The target was an FHA domain-containing protein from Eubacteriales.

Target sequence: MNIDIVKTKEYYNSLSSDMLCDCDYCKLYYVKSRKEFPKLALWLDKYGVDIEKPFEVISLEPDDNGMLDYIGVQYIVFGNFKNDNSYYVGDFNIKIADSHPDTGISEEHFVLEVIPRSSMKLYIKG

Starting antibody Fv, with heavy (HC) and light (LC) chains each numbered sequentially: VH: EVQLVQSGAEVKKPGESLKISCKGSGYGFDFNRLGWVRQMPGKGLEWMGYISPYNGVTRYSEKFKVQVTISADKSISTAYLQWSSLKASDTAMYYCARDYPRRQHANILDVWGQGTLVTVSS VL: DIVMTQTPLSLSVTPGQPASISCRSSQSLQFFRGYYALHWYLQKPGQSPQLLIYEASKRFSGVPDRFSGSGSGTDFTLKISRVEAEDVGVYYCMQSLNFPPTFGQGTKVEIK

This is the structural model for those sequences.
Amino acid sequence: MNIDIVKTKEYYNSLSSDMLCDCDYCKLYYVKSRKEFPKLALWLDKYGVDIEKPFEVISLEPDDNGMLDYIGVQYIVFGNFKNDNSYYVGDFNIKIADSHPDTGISEEHFVLEVIPRSSMKLYIKG
Amino acid sequence: EVQLVQSGAEVKKPGESLKISCKGSGYGFDFNRLGWVRQMPGKGLEWMGYISPYNGVTRYSEKFKVQVTISADKSISTAYLQWSSLKASDTAMYYCARDYPRRQHANILDVWGQGTLVTVSS
Amino acid sequence: DIVMTQTPLSLSVTPGQPASISCRSSQSLQFFRGYYALHWYLQKPGQSPQLLIYEASKRFSGVPDRFSGSGSGTDFTLKISRVEAEDVGVYYCMQSLNFPPTFGQGTKVEIK
């Protein structure tokens, strides 16, 4: 990976909370992710990525018990990614996203995709 | 219940200005993007652009970028579509629609206004 | 822009019989492994469009279970298992992977 950590950190610092999705599924991730996934948060922090400000959060519908199962999370990273390898960070597999929504970013960047190896579940409190 | 109520039908002449409205209720208007869709008589649907009412950020389809202005007044939960100079070719039905509050990049239009018919004739 | 192509453009169905509408995109609509930014709408005569199916196969709240969506990549299908009189109108697919979102031409469904 050839990551521009300074530009990446500047990008995340420029994002305000009002630029993030306000849906309950997204808000739950924003509020709880750093505390619930500390190894992932530390790994992302090394590259200037704020775990609480994902590009996209993909979840299943809540189950009957109110559990929200997150199946993938995507993050903007500035720079380039020469190797198509996956990485393991705690309970997560990290790779370059094969597909993602349009980022609207013209500068050289890529999208990291974080996929749980078993599960990434958070409980919805009504 | 979640509702989008649009302003009434308009009959205009070429060159006139127009501002039509879409008022949202029953949900967090500020925090949900709102899009505009055009349907020309006897034609299909064309996506025009959206606004994020919280901060006023807009994004337009290239076709509509210079033809219309999208705005919002979040204090009254209302979005607007505006022309500075109407053309006969602007004759169409215009819908506002809410982006389904599911994901940041969803663009899934779940709730639609009733439509505003704009007729521009000389 | 991603081009969306629907077939057929018009469909005449006997009540109680199945109907099937195809939608094809000029590029893959995958936004995540196994998940596609493809949605289906119905515009009944004189009404606004209404959401039926989102993300290729997920039925929107309140939509009858006779409606189902399937497909992957560039090829998607909407099925109505038994067409009812209230199902008449124009069906549109829409992609939301890339800006701007784009619609198919529409498929008019009529009862015979």
């Amino acid at each position: 990976m050839n990551i521009d950590i300074v530009k990446t950190k500047e990008y995340y610092n420029s994002l305000s909370s009002d630029m993030l999705c306000d849906c309950d599924y997204c808000k739950l991730y924003y509020v709880k992710s750093r505390k619930e996934f500390p190894k992932l948060a530390l790994w992302l922090d090394k590259y200037g990525v704020d775990i609480e400000k994902p590009f996209e959060v993909i979840s299943l519908e809540p189950d009957d018990n109110g559990m929200l199962d997150y199946i993938g999370v995507q993050y903007i990273v500035f720079g380039n990614f020469k190797n198509d390898n996956s990485y393991y960070v705690g309970d997560f597999n990290i790779k370059i996203a094969d597909s993602h929504p349009d980022t609207g970013i013209s500068e050289e960047h890529f999208v990291l995709e974080v996929i749980p190896r078993s599960s990434m579940k958070l409980y919805i409190k009504g | 219940e979640v509702q989008l109520v649009q302003s009434g039908a308009e009959v205009k002449k070429p060159g006139e200005s127009l501002k039509i409205s879409c008022k949202g209720s029953g949900y967090g208007f500020d925090f949900n993007r709102l899009g505009w869709v055009r349907q020309m008589p006897g034609k299909g649907l064309e996506w025009m652009g959206y606004i994020s009412p919280y901060n006023g950020v807009t994004r337009y389809s290239e076709k509509f970028k210079v033809q219309v202005t999208i705005s919002a007044d979040k204090s009254i939960s209302t979005a607007y579509l505006q022309w500075s100079s109407l053309k006969a070719s602007d004759t169409a039905m215009y819908y506002c629609a809410r982006d389904y509050p599911r994901r940041q990049h969803a663009n899934i239009l779940d709730v639609w206004g009733q439509g505003t018919l704009v007729t521009v004739s000389s | 822009d991603i081009v969306m192509t629907q077939t057929p453009l018009s469909l005449s169905v006997t009540p109680g019989q199945p109907a099937s509408i195809s939608c094809r995109s000029s590029q893959s609509l995958q936004f995540f492994r196994g998940y596609y930014a493809l949605h289906w709408y119905l515009q009944k005569p004189g009404q606004s469009p209404q959401l039926l199916i989102y993300e290729a196969s997920k039925r929107f709240s309140g939509v009858p279970d006779r409606f189902s969506g399937s497909g992957s990549g560039t090829d998607f299908t909407l099925k109505i298992s038994r067409v009812e009189a209230e199902d008449v109108g124009v069906y549109y697919c829409m992609q939301s992977l890339n800006f701007p979102p784009t619609f198919g031409q529409g498929t008019k469904v009529e009862i015979k």

All structures and binding outcomes described here were computed, not measured.

## Step 1: Both CDR3 loops

HC R102->K + HC H105->R + LC N98->T + LC F99->W sharply decreased predicted affinity. In the parent, the best design so far, HC R102 formed a salt bridge with target E61, and HC H105 hydrogen-bonded to target F55 and E56. The variant could not be placed reliably, and no single change could be blamed.

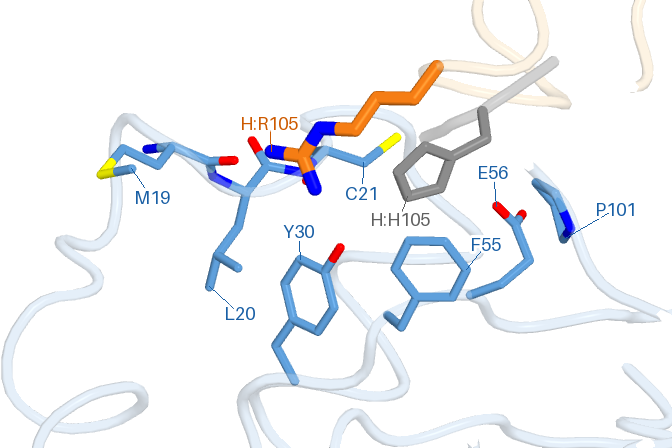
HC H105->R on the parent's pose near target F55, E56 and P101, with the old side chain gray, the new orange and target residues blue. Each close-up shows one of several predicted models, with close polar atoms joined by dashes; the text goes by what most predictions agree on, which may be fewer bonds.

## Step 2: Methionine at HC 104

HC Q104->M came out far behind in the prediction. The glutamine had rested against target C21; methionine, similar in size but lacking the amide, left the binding mode uncertain. This suggested a need for polar groups here.

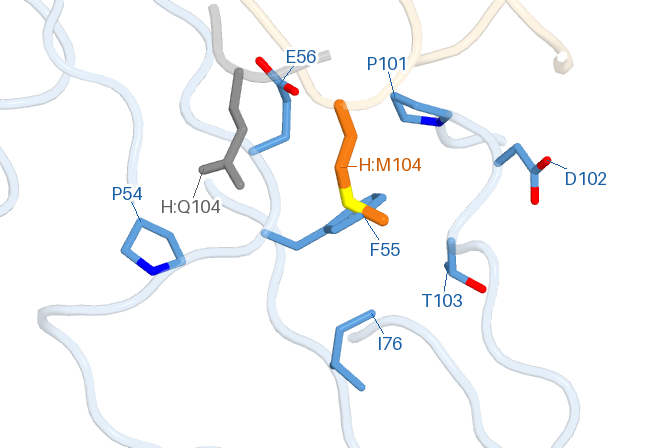
HC Q104->M on the parent's pose near target P54, F55 and E56.

## Step 3: Changes across three loops

With HC Y54->K + HC H105->G + LC N98->Q, binding became much less likely, by the model. The changes removed the tyrosine ring from beside target D18 and the histidine ring from target F55 and P101. No dependable complex emerged to show what replaced them.

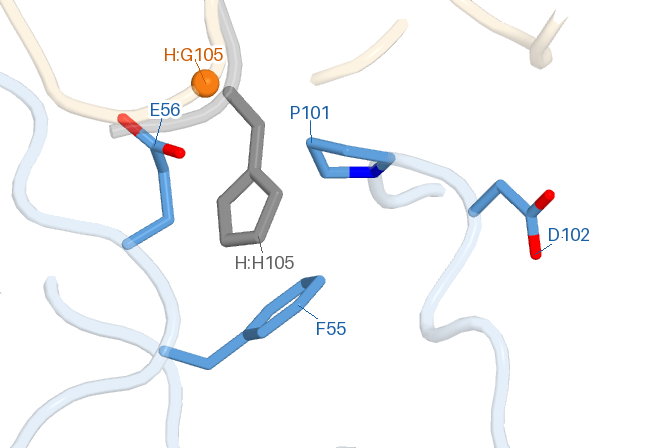
HC H105->G on the parent's pose near target F55, E56 and P101.

## Step 4: Tyrosine at HC 102

Predicted affinity decreased with HC R102->Y. Arginine had lain against target Y25, hydrogen-bonded to target S59 and paired with target E61. The tyrosine's contacts were uncertain, but losing the positive charge was a plausible cost.

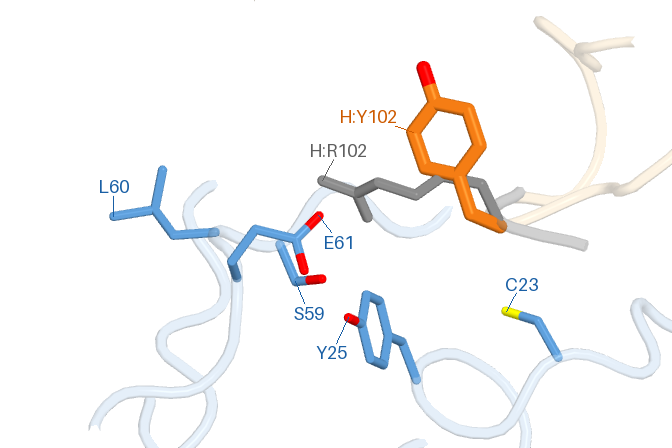
HC R102->Y beside target Y25, S59 and E61.

## Step 5: CDR-H2, CDR-H3 and CDR-L1

HC Y54->F + HC R103->K + LC Q30->D fell far behind in the prediction. HC R103 had formed a salt bridge with target E56, and LC Q30 had hydrogen-bonded to target S99. Without a reliable pose, the effects of the changes could not be separated.

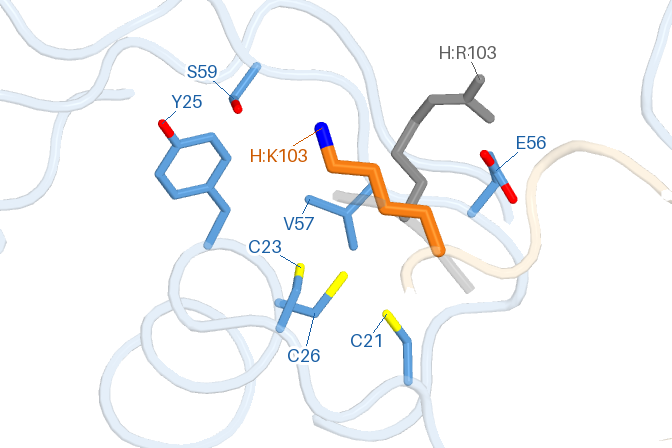
HC R103->K beside target E56, V57 and S59.

## Step 6: Three aromatic residues

HC H105->A + LC F31->V + LC Y35->F greatly decreased predicted affinity. HC H105 and LC F31 had both leaned on target P101, and LC Y35 on target I71. No convincing complex formed, perhaps because the smaller side chains left that proline poorly covered.

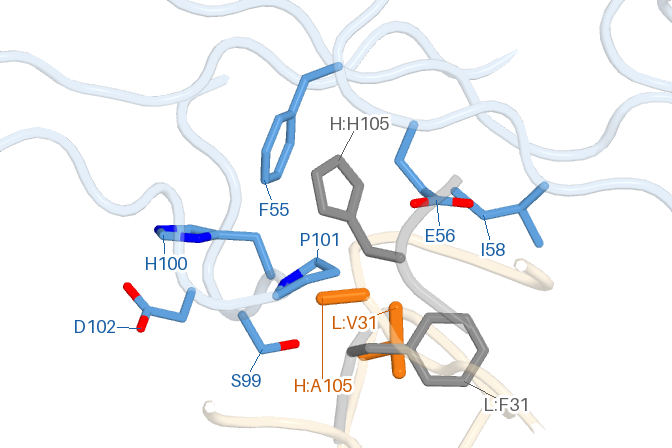
LC F31->V and HC H105->A on the parent's pose around target F55, I58 and P101.

## Step 7: Lysine at HC 105

By the model, HC H105->K was far less likely to bind. The variant had no well-defined pose. Flexible lysine probably could not reproduce the compact ring's packing and hydrogen bonding at target F55 and E56.

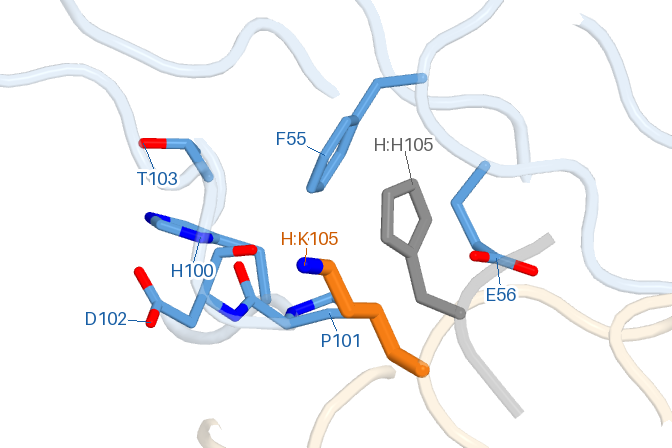
HC H105->K on the parent's pose near target F55, E56 and P101.

## Step 8: Glycine at HC 54

HC Y54->G increased predicted affinity and became the parent. Tyrosine had packed against target D18, which glycine only grazed, and the LC lost a backbone hydrogen bond to target S99 and contact with target I115. These losses did not explain the gain.

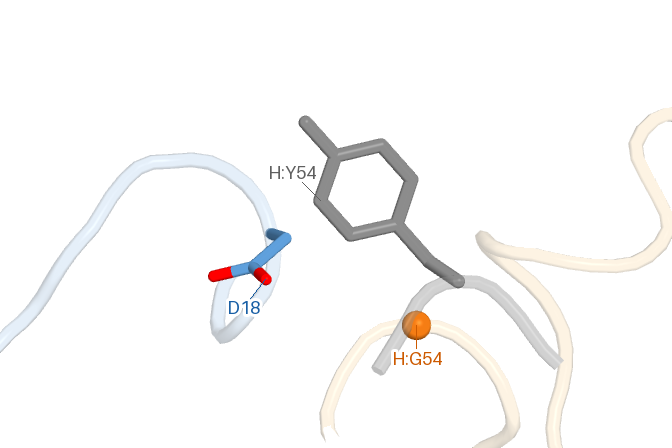
HC Y54->G beside target D18.

## Step 9: All three HC loops

HC D30->T + HC N55->S + HC H105->G came out far behind in the prediction. HC S55 settled against target D18, while HC T30 hardly reached target D22. Glycine gave up the histidine's hold on target F55, E56 and P101, and HC R102 left target Y25, losses that probably outweighed the new contacts.

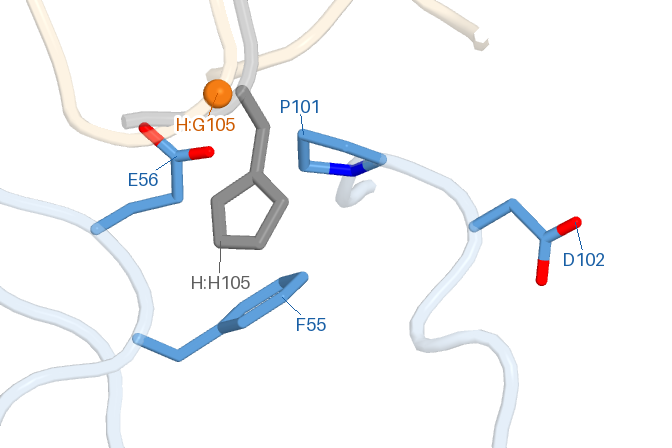
HC H105->G beside target F55, E56 and P101.

## Step 10: Glycine at HC 105

On its own, HC H105->G decreased predicted affinity steeply. With the ring gone from target F55 and P101, the antibody could no longer be positioned reliably. This parent apparently depended on the histidine.

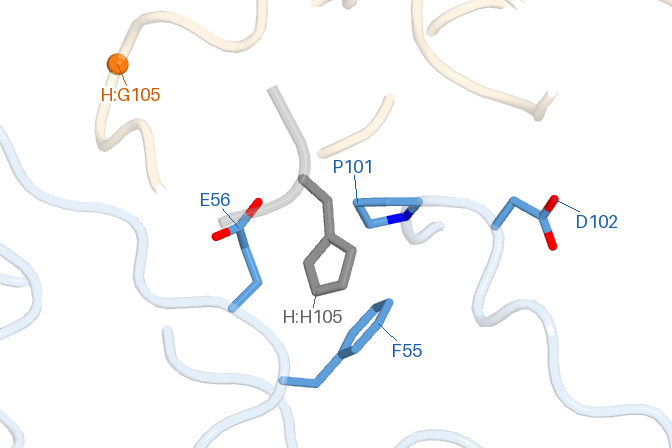
HC H105->G on the parent's pose near target F55, E56, P101 and D102.

## Step 11: A charge and two branched side chains

HC G54->K + HC A106->I + LC F99->V came out ahead in the prediction and was carried forward. The lysine hydrogen-bonded to the backbone of target D18 and L20 and formed a salt bridge with target D22, complementing this acidic stretch. Isoleucine reached target P101, where alanine had made no steady contact, while LC V99 stayed peripheral.

HC Q104 also gained hydrogen bonds to the backbone of target P54 and F55, although HC R103 lost its salt bridge. The two HC changes seemed the likeliest contributors, but neither was tested alone.

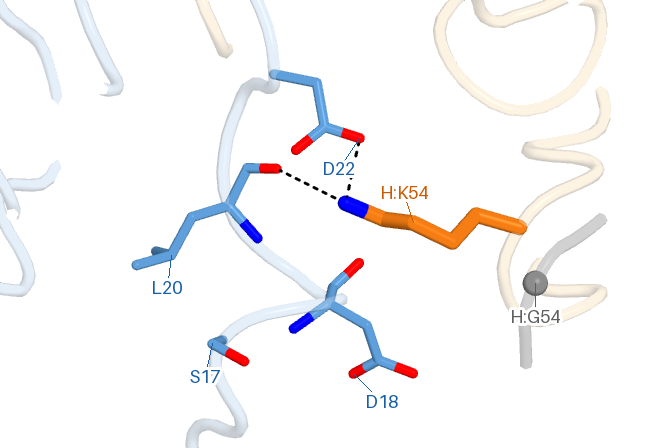
HC G54->K beside target D18, L20 and D22.

## Step 12: Lysine at HC 103

HC R103->K made binding much less likely, by the model. Arginine had packed against target E56 and I58, whereas lysine kept only the former. Farther away, HC K54 lost its salt bridge to target D22. Charge alone seemed insufficient, with arginine's reach and broad guanidinium group perhaps holding the loops in place.

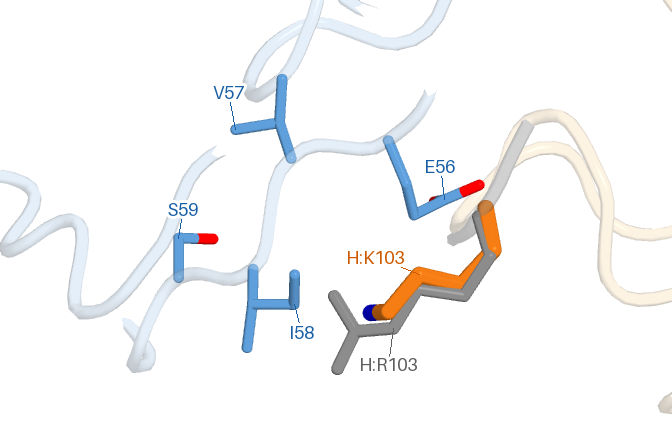
HC R103->K beside target E56, V57, I58 and S59.

## Step 13: Both CDR1 loops and HC 103

Predicted affinity decreased greatly with HC F31->D + HC R103->K + LC F32->Y, and no trustworthy pose emerged. The lysine alone could have accounted for this. In addition, aspartate risked repelling target D22, which HC F31 had touched, and tyrosine brought a hydroxyl to a largely nonpolar contact around target I58 and I71.

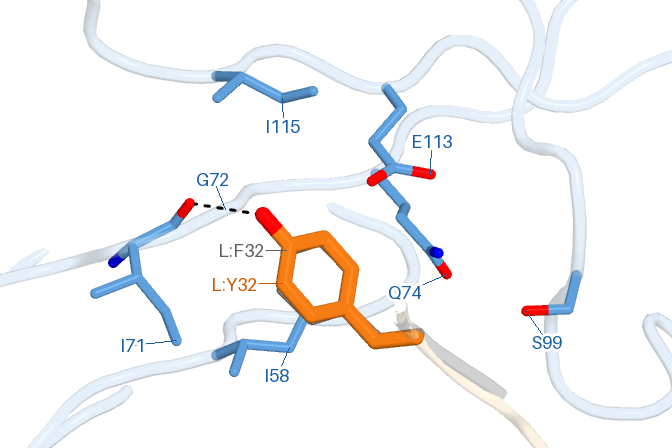
LC F32->Y beside target I58, I71, G72 and E113.

## Step 14: Leucine at LC 35

LC Y35->L left predicted affinity about the same, and the parent was retained. Tyrosine had covered target I58 and I71, while leucine merely brushed the former. LC F31 gained contact with target I58, possibly compensating for this and for contacts lost by HC K54 and HC Q104.

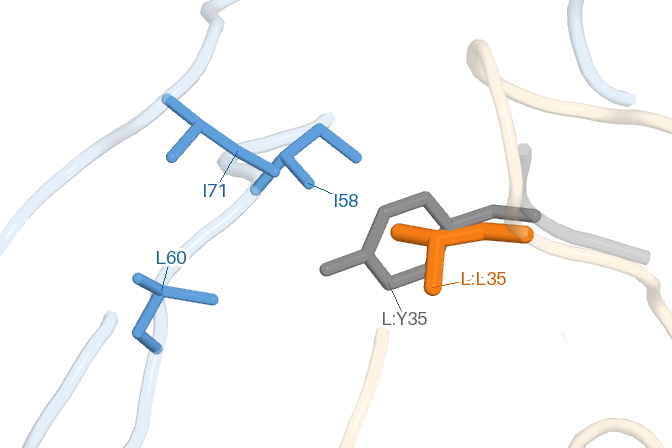
LC Y35->L beside target I58, L60 and I71.

## Step 15: Two changes in each chain

HC R103->K + HC Q104->L + LC F32->I + LC L97->N finished far behind in the prediction. Leucine could not make glutamine's hydrogen bonds to the backbone of target C21, P54 and F55, and isoleucine removed a ring from target I58 and I71. With the pose unresolved and the costly lysine included, their own effects remained unknown.

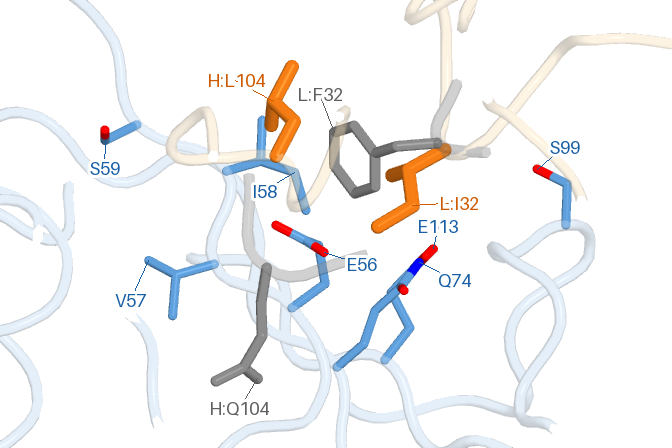
HC Q104->L and LC F32->I on the parent's pose near target E56, I58 and E113.

## Step 16: CDR-H2 and both CDR3 loops

HC P53->R + HC K54->G + HC H105->G + LC N98->Q was more likely to bind, by the model, and became the parent. Where proline had made no steady contact, arginine took over much of the lysine's role, lying against target D18 and D22 and hydrogen-bonding to the backbone of target L20. LC Q98 drew back from target D102, which gained a salt bridge with HC R59 and a hydrogen bond to the LC V99 backbone.

HC G105 lost the ring contacts but kept its backbone hydrogen bond to target E56. Since the same change had been costly in step 10, the surrounding residues presumably now made histidine dispensable.

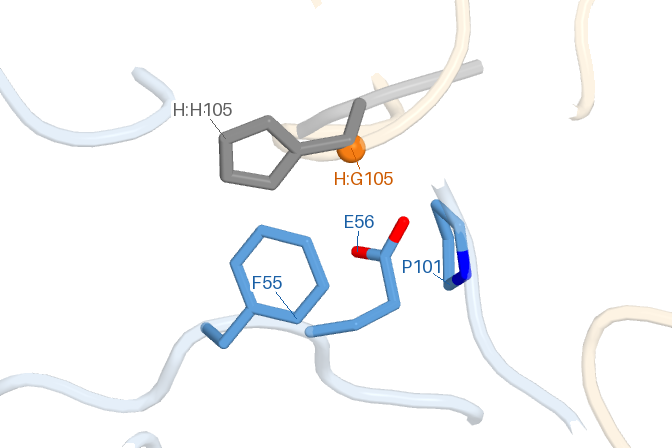
HC H105->G beside target F55, E56 and P101.

## Step 17: Four ring side chains

HC D30->Y + HC Q104->W + HC G105->Y + LC L97->H sharply decreased predicted affinity. HC Q104 had hydrogen-bonded to target C21 and Y30, and the backbone at HC 104 and 105 to target E56. The variant had no reliable placement; crowding there may have outweighed any relief from removing the charge of HC D30 near target D22.

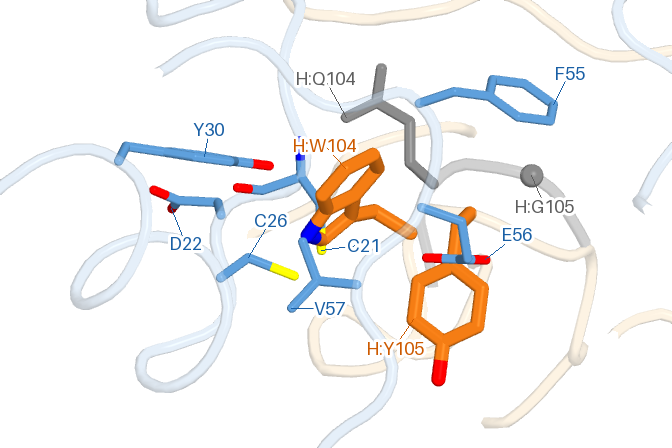
HC Q104->W and HC G105->Y on the parent's pose near target C21, Y30, F55 and E56.

## What the predictions favored

The step 16 variant ranked best overall, far ahead of the start in predicted affinity. It differed from the start by HC P53->R + HC Y54->G + HC H105->G + HC A106->I + LC N98->Q + LC F99->V.

Final sequence: VH: EVQLVQSGAEVKKPGESLKISCKGSGYGFDFNRLGWVRQMPGKGLEWMGYISRGNGVTRYSEKFKVQVTISADKSISTAYLQWSSLKASDTAMYYCARDYPRRQGINILDVWGQGTLVTVSS VL: DIVMTQTPLSLSVTPGQPASISCRSSQSLQFFRGYYALHWYLQKPGQSPQLLIYEASKRFSGVPDRFSGSGSGTDFTLKISRVEAEDVGVYYCMQSLQVPPTFGQGTKVEIK

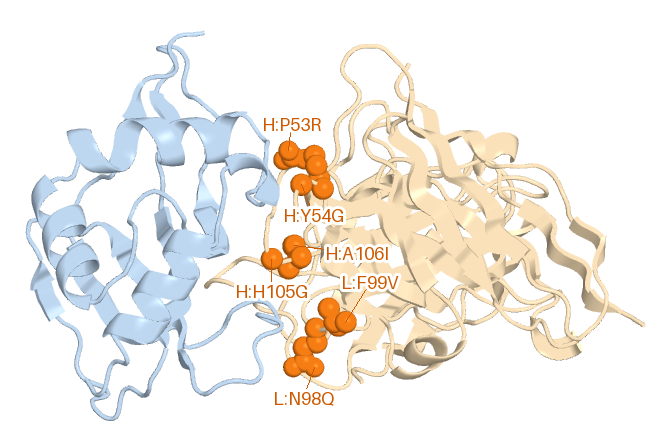
The final complex, with the target pale blue, the binder pale orange and side chains differing from the start as orange spheres.

The predictions favored an interface centered on CDR-H3: arginine at HC 102 for target E61, arginine at HC 103 along target E56 and V57, and glutamine at HC 104 for hydrogen bonds near target C21. The higher-ranked designs added a long, basic side chain at HC 53 or 54, facing target D18 and D22, and isoleucine at HC 106 against target P101.

LC F31 and LC F32 supplied aromatic packing around target P101, I58 and I71, although neither was varied alone, and LC 35 tolerated leucine. Target D102 was held by HC R59 and the backbone of LC 97 and 99.

The model disfavored tyrosine at HC 102, lysine at HC 103 and nonpolar or bulky residues at HC 104. Every variant with lysine, arginine, alanine or tyrosine at HC 105 also fell behind. That position suited histidine, and accepted glycine only alongside the other changes in the final design.